The target was a single Cache domain-containing protein from unclassified Rhodocyclales, and the sequence used may represent just one domain of it.

Target sequence: MSLFKKICILISINCLLAASAWADDAKGSQTEAKAMAEKAIAHVKASGAEKAFQDFMADPKWKDRDLYVYSGDFSGKMTSHGANKALVGKDFLGMKDANGFELMKGLIDVAKNKGSGWIDYMWTNPTTKKIEPKTAFVIRIPNADGFVVVGAYK

The starting design was a 69-residue minibinder: QEEEEEEEEEELLEYVKKSNADDPANYATIYQRLVGFIQKYPNPSPKIREIFEKMEAKFGEFEGGPIDF

Co-folded model of the target and the binder:
């Protein structure tokens, strides 16, 4: 067995062990999700929406364990998505959670009527592949018909 | 429990039949409901299993994953 193959096997084993340990502690807290959403809004204010939305999808600092930023407009269209940029431009207004809750309408309502707040719902956790309680902090983008969101599994 | 499962299955199947699964919002909604149904009833009918397997095969259309929010 070549030295290169021995090194690759050792790296793979260590990555598996680190990934297992990371997965056990990979869950961002509700407090951390709110903090990330507040930083996201500050970034939008400082850099403008177009640059901030690109950064949420491209810059690794906007992804922390299972925390990421997404954004939408008041029609229910995604304007950025830190976990899956293929969702950008698609309409999720009519989307429902496992219990029939219209998540996107709920996020838009909070952004319009409160400016910011929490939304609780039931979603498939990609780590466990199970429906779990999730909460999201939504913040309206000032002077815009849009918002940013960070979710955390409870 | 068997009567409740059959009623919930019938409701879910009717929802799938009525929905345009090419619409991303409908696709996401159907997936959440299927996962929830299977979690509640771990030995689902063959019809439910077939639908779930077809949806899992199509997730690549959203570049490799469940729609997460």
């Amino acid at each position: 067995m070549s030295l290169f193959k021995k090194i690759c096997i050792l790296i793979s084993i260590n990555c598996l062990l680190a990934a297992s340990a990371w997965a056990d502690d990979a869950k961002g807290s509700q407090t951390e999700a709110k903090a990330m959403a507040e930083k996201a809004i500050a970034h939008v204010k400082a850099s403008g929406a177009e640059k901030a939305f690109q950064d949420f999808m491209a810059d690794p600092k906007w992804k922390d364990r299972d925390l990421y930023v997404y954004s939408g407009d008041f029609s229910g269209k995604m304007t950025s998505h830190g976990a899956n940029k293929a969702l950008v431009g698609k309409d999720f207004l009519g989307m429902k959670d496992a219990n029939g809750f219209e998540l996107m309408k709920g996020l838009i309502d909070v952004a319009k009527n409160k400016g910011s707040g929490w939304i609780d719902y039931m979603w498939t956790n990609p780590t466990t592949k199970k429906i779990e309680p999730k909460t999201a902090f939504v913040i309206r983008i000032p002077n815009a018909d849009g918002f940013v969101v960070v979710g955390a599994y409870k | 429990q068997e009567e409740e499962e059959e009623e919930e299955e019938e409701e879910l199947l009717e929802y799938v039949k009525k929905s345009n699964a090419d619409d991303p919002a409908n696709y996401a909604t159907i997936y959440q409901r299927l996962v929830g149904f299977i979690q509640k009833y771990p030995n689902p009918s063959p019809k439910i299993r077939e639908i779930f397997e077809k949806m899992e095969a199509k997730f690549g259309e959203f570049e490799g994953g469940p729609i997460d929010f």

The site lay largely on the target's strands and loops. It included aromatic and aliphatic residues (Y68, Y70, M78, L87, F92, M95, W123), exposed backbone at K96 and T124, and several lysines. The starting binder met it with its second helix and its C-terminal loop. All structures and binding outcomes here are predictions, with no experimental measurements behind them.

Each round was built on the best design so far and compared with it. Replacements are numbered along the binder.

## Round 1

A to L at position 21, with Q to N at position 32, was predicted to be beneficial. Binder residue 21, in a loop, made no lasting target contact in either form. On helix 2, Q32 had rested against target A98 and W123 and hydrogen-bonded to the side chain and backbone of T124. N32 kept all of this and added a hydrogen bond to the target's K96 backbone. The shorter amide may fit better between these backbone segments, although its effect was not isolated. Both replacements were carried forward.

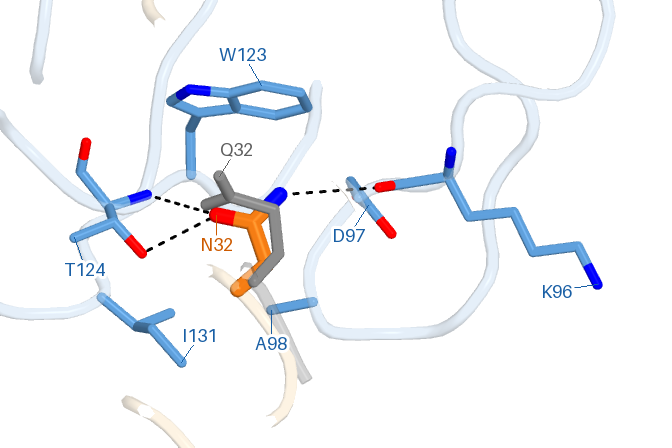
Q to N at binder position 32, with the old side chain gray, the new one orange, and target residues including K96, A98, W123 and T124 blue. These views use one predicted model apiece and draw its polar contacts as dashes; the text follows the consensus of the predictions, so the two can differ.

## Round 2

N to S at position 32 and Q to V at position 39 gave a large predicted loss. The variant could not be placed reliably on the target. Serine may be too short to bridge target K96 and T124, and valine cannot make the side-chain hydrogen bond that Q39, further along helix 2, had made to the target's I131 backbone. The pair was discarded.

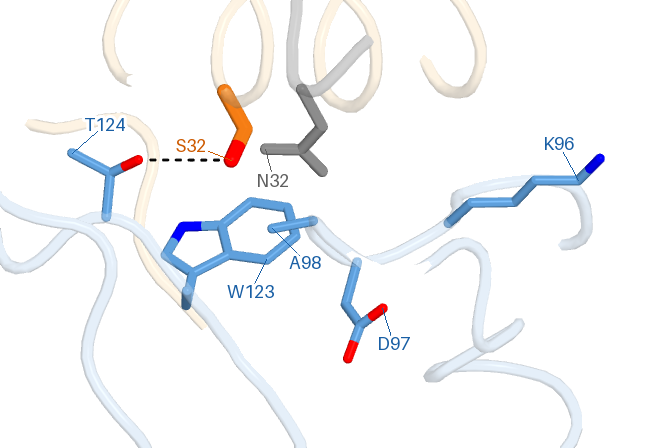
N to S at binder position 32, with target K96, A98, W123 and T124.

## Round 3

With D to L at position 68 and F to H at position 69, predicted affinity decreased sharply. Binder D68 had formed a salt bridge with target K134 and hydrogen bonds with Y68 and Y153, whereas leucine only lay against target L87. The terminal F69 had sat among target Y70, M78, H81, L87, F92, M95 and W123, while histidine merely grazed W123 and P126. The backbone hydrogen bonds of both binder residues also vanished. Removing the charge and making the ring more polar probably dislodged the tail. Neither replacement was kept.

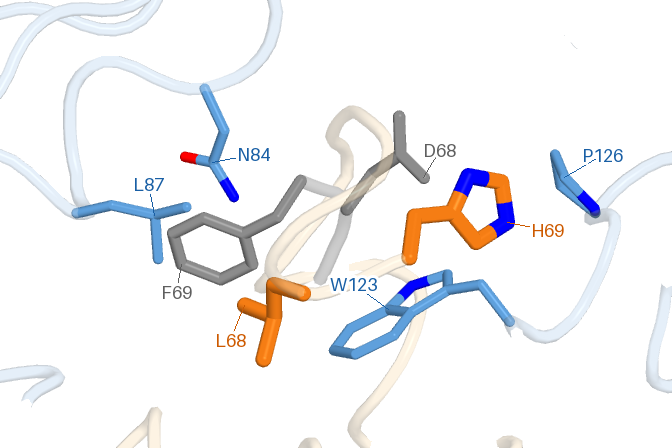
F to H at binder position 69 and D to L at 68, with the old binder laid onto the new pose beside target N84, L87, W123 and P126.

## Round 4

E to K at position 56, together with E to A at position 63, ranked worse and was dropped. E56, on binder helix 3, had formed a salt bridge with target K129, which a lysine could not do. In the tail, E63 had leaned on target A86, but alanine only brushed A86 and N84. Binder F62 also lost its backbone hydrogen bond to target N84. Acidic side chains may suit this lysine-rich surface better.

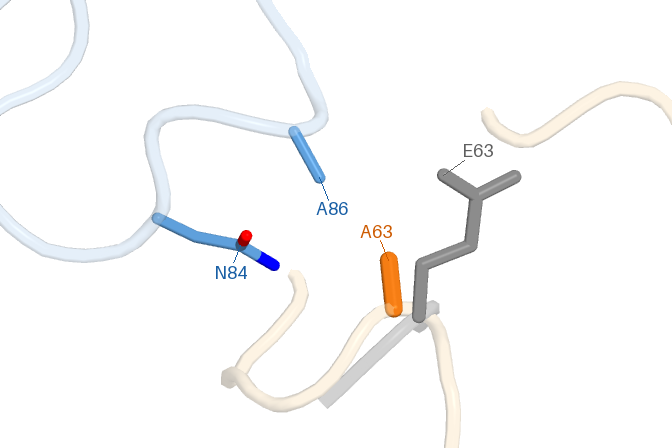
E to A at binder position 63, near target N84 and A86.

## Round 5

The variant with A to Q at position 25 and F to I at position 69 underperformed in silico. On helix 2, Q25 kept alanine's contacts with target F92 and M95 and added hydrogen bonds to the backbone of D91, G94 and M95. Binder I69 still touched target Y70, M95 and W123 and reached L103, but lost M78, H81, L87, F92 and the backbone bond to Y68. Elsewhere, binder N32 lost its bond to target K96. A smaller, branched side chain probably filled the pocket less well than the ring, though glutamine's own effect remained unknown. Both were set aside.

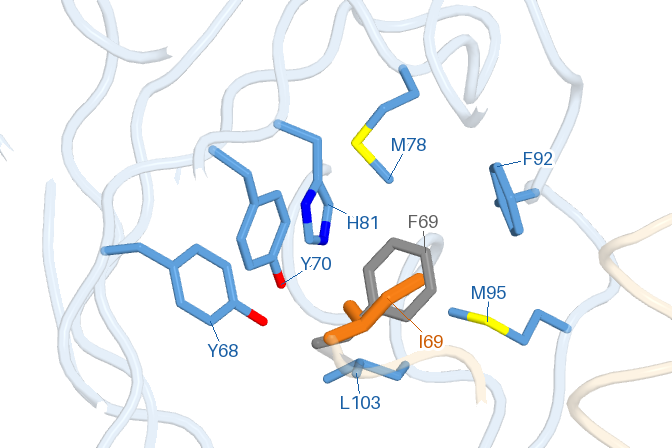
F to I at binder position 69, among target Y70, M78, H81, F92, M95 and L103.

## Round 6

A to K at position 28, paired with F to I at position 69, was predicted to be strongly deleterious and was rejected. No dependable bound arrangement emerged. Binder A28 had fitted against target M95 and W123, both also touched by binder F69. Since isoleucine had allowed a pose in round 5, a long, charged lysine on this hydrophobic patch was the likely added burden.

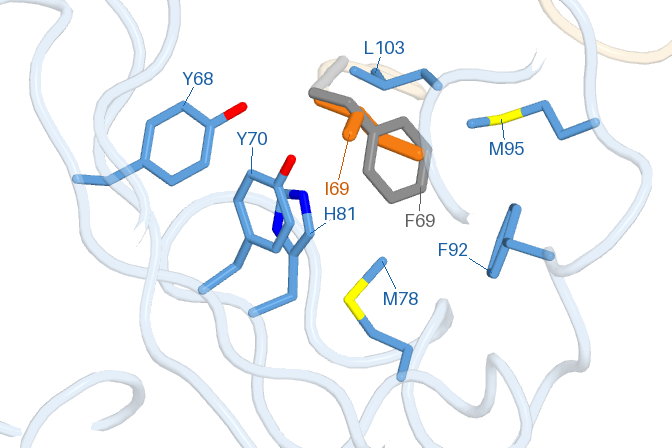
F to I at binder position 69, with target Y68, Y70, M78, H81, F92 and M95.

## Round 7

Q to S at position 1 and G to A at position 36 produced a predicted gain. The binder's first residue had no persistent target contact before or after. G36 had just grazed target I131, and alanine lightly touched A98 as well. Such small changes in contact explained little, but alanine favors helices more than glycine does and may have steadied helix 2. This variant became the best design so far.

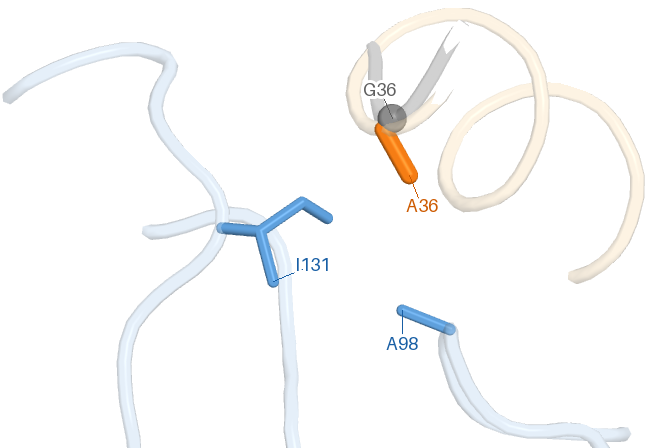
G to A at binder position 36, beside target A98 and I131.

## Round 8

N to D at position 32, with D to N at position 68, ranked far worse. The complex could not be modelled with confidence. Both replacements preserved shape but altered charge. Aspartate at 32 cannot donate hydrogen bonds to backbone carbonyls as an amide can, and asparagine at 68 cannot form the salt bridge with target K134. Either could account for the result, and neither was retained.

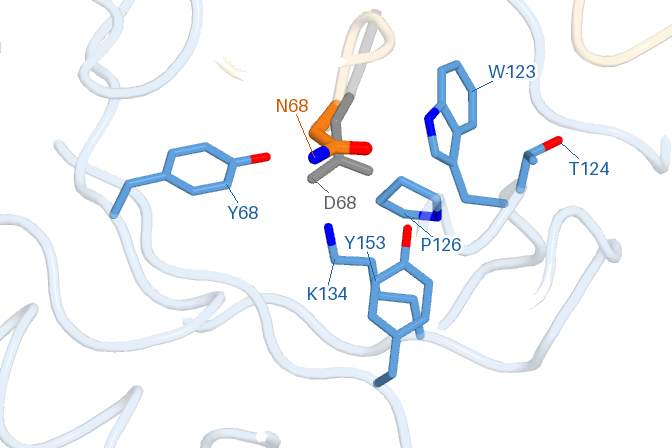
D to N at binder position 68, with target Y68, P126, K134 and Y153.

## Round 9

Predicted affinity fell steeply with N to S at position 32 and F to H at position 69. There was no trustworthy pose to inspect. The variant presumably weakened both the helix's hydrogen bonding to target K96 and T124 and the tail's hydrophobic fit. Each replacement had already appeared in a large predicted loss, but never alone. The best design so far stood.

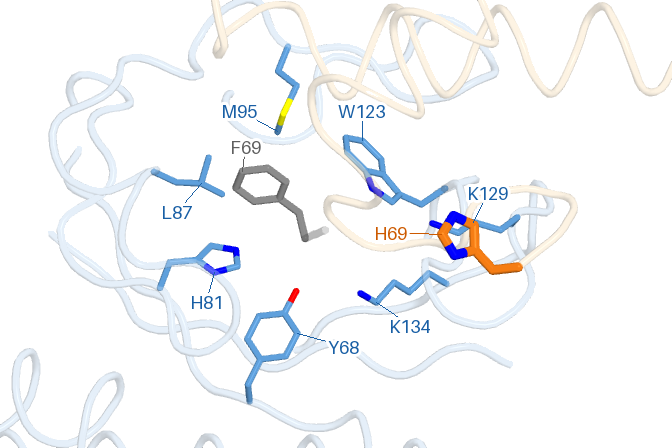
F to H at binder position 69, with the variant laid onto the earlier design's pose near target Y68, H81, L87, M95 and W123.

## Round 10

P to A at position 24 and Y to F at position 41 were together predicted to be neutral. P24, early in helix 2, had touched target K90 and F92, and alanine kept only F92. Binder loop residue 41 made no regular target contact in either form. New contacts from binder F62 and E63 to target K90, the latter a salt bridge, may have compensated. The pair was not adopted.

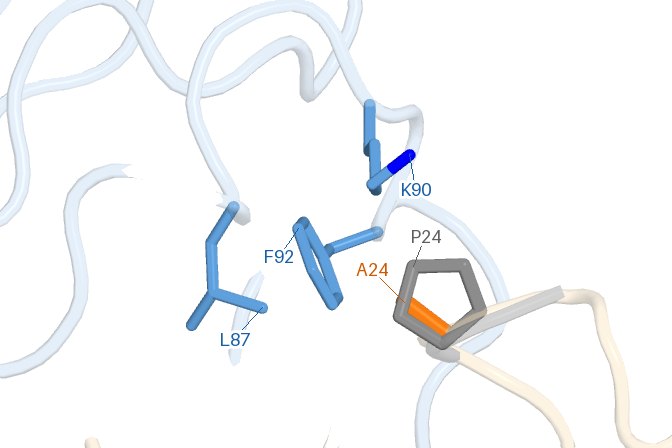
P to A at binder position 24, near target L87, K90 and F92.

## Round 11

E to R at position 6, with P to A at position 24, left predicted affinity about unchanged. Residue 6, on binder helix 1, did not engage the target with either charge. This time A24 held both target K90 and F92. Binder E63 again paired with target K90, while binder T29 no longer lay against K96. A small nonpolar side chain seemed sufficient at 24, but the best design so far stayed in place.

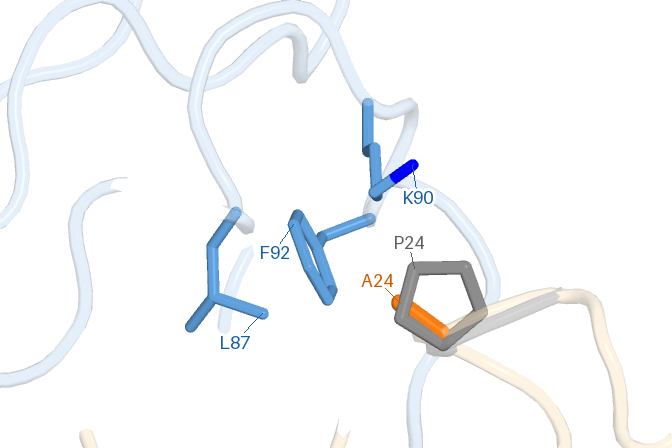
P to A at binder position 24, with target L87, K90 and F92.

## Round 12

N to Q at position 32 and A to G at position 36 resulted in a predicted loss. Binder Q32 kept its bonds to target T124 and touched D97, but lacked the bond to the K96 backbone. Binder G36 lost the light contact with target A98, and binder A28 came away from W123. Because L21 and S1 were still present, this reversal suggested that N32, A36 or both contributed to the earlier gains. Both were therefore left as they had been.

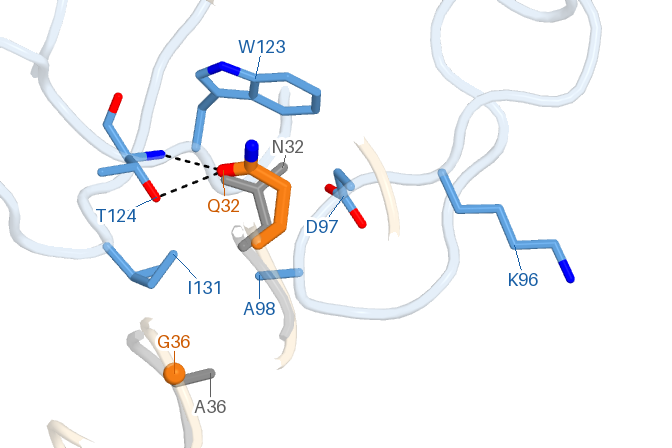
N to Q at binder position 32 and A to G at 36, with target K96, D97, A98, W123, T124 and I131.

## Round 13

A to Y at position 25, combined with N to Y at position 32, underperformed badly in silico and was discarded. No convincing complex was obtained. Alanine had sat against target F92 and M95, and asparagine against A98 and W123. Bulky rings on this face of helix 2 may have held it away from the target, besides removing the amide's hydrogen bonds.

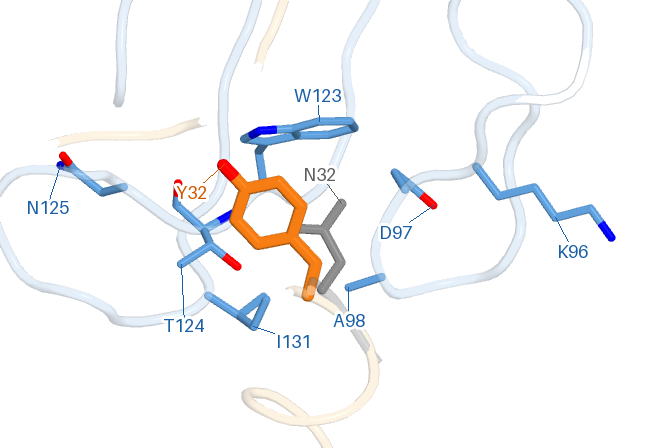
N to Y at binder position 32, with the variant laid onto the earlier design's pose near target K96, A98, W123 and T124.

## Round 14

N to L at position 32 and E to D at position 63 were predicted to be highly deleterious. Leucine touched target D97, W123 and T124 but made none of asparagine's hydrogen bonds. The shorter D63 no longer reached target A86. Binder Y31, V35 and Q39 also lost packing against target T124, K130 and I131, respectively. The helix appeared to need polar bonding at 32 as well as a suitable size, although D63 may have shared in the loss. Neither was carried forward.

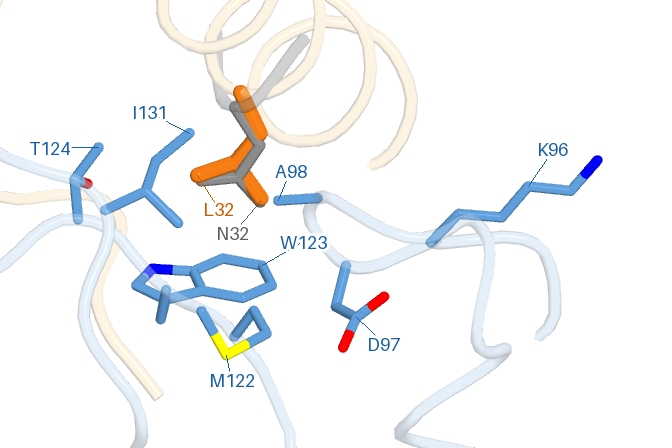
N to L at binder position 32, with target K96, D97, A98, W123 and T124.

## Round 15

A to V at position 28 with T to V at position 29 brought a large predicted loss. Binder V28 left target M95 and only skimmed L87, F92 and W123. Binder V29 touched target M95 but, lacking threonine's hydroxyl, lost the bond to the K96 backbone. The start of helix 2 shifted, with binder P24 moving from target K90 and F92 to A86. Extra bulk at 28, the missing hydroxyl, or both probably unseated it. The pair was dropped.

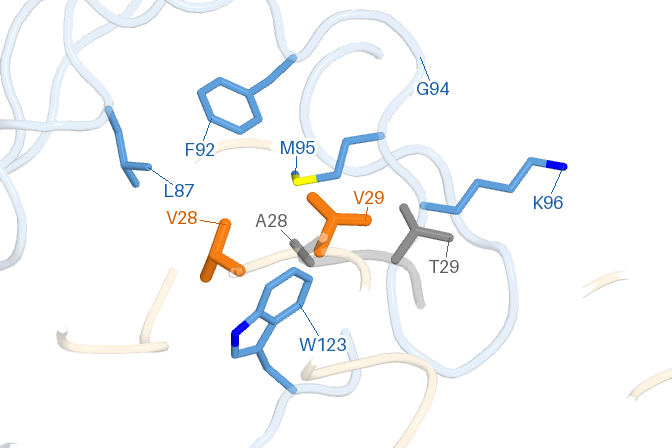
T to V at binder position 29 and A to V at 28, with target L87, F92, M95, K96 and W123.

## Round 16

P to A at position 24 and A to P at position 28 ranked worse and were not kept. Binder A24 touched only target K90. P28 retained target M95 and W123 and added F92, yet binder A25 lost M95 and binder I67 lost its backbone bond to W123. Since A24 had appeared in two neutral variants, proline was the likelier cause, perhaps because it distorted the helix.

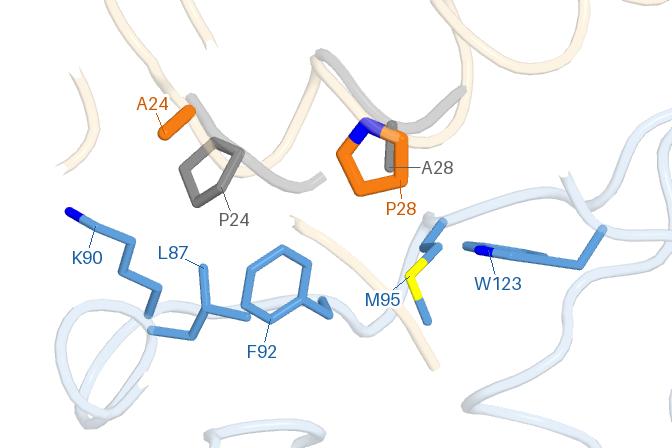
A to P at binder position 28 and P to A at 24, with target K90, F92, M95 and W123.

## Final design

The best design overall came from round 7 and carried S1, L21, N32 and A36. It ranked better than the start, and its interface was predicted with confidence.

Final sequence: SEEEEEEEEEELLEYVKKSNLDDPANYATIYNRLVAFIQKYPNPSPKIREIFEKMEAKFGEFEGGPIDF

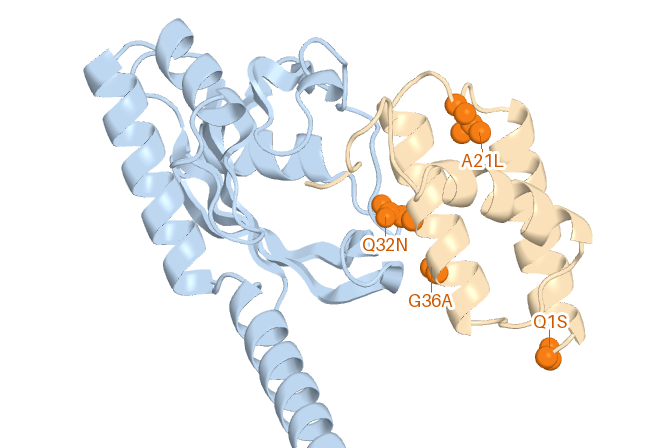
The whole final complex, with the target pale blue, the binder pale orange, and side chains that differ from the start as orange spheres.

## What this target wants

The predictions favored a closely seated helix and an anchored tail, although paired replacements leave individual contributions uncertain. In the tail, they favored an aromatic F69 for the pocket lined by target Y70, M78, F92, M95 and W123, and an acidic D68 facing target K134, Y68 and Y153. Binder E56 and E63 also appeared worth keeping.

On helix 2, they favored a short amide at 32 to bond with target K96 and T124, a hydroxyl at 29 for the K96 backbone, and glutamine at 39 for the I131 backbone. Alanine suited 28 and 36, and either proline or alanine suited 24.

Variants were predicted to fare worse with histidine or isoleucine at 69, an uncharged residue at 68, or lysine, valine or proline at 28. The largest predicted losses also included every variant that gave up the amide at 32.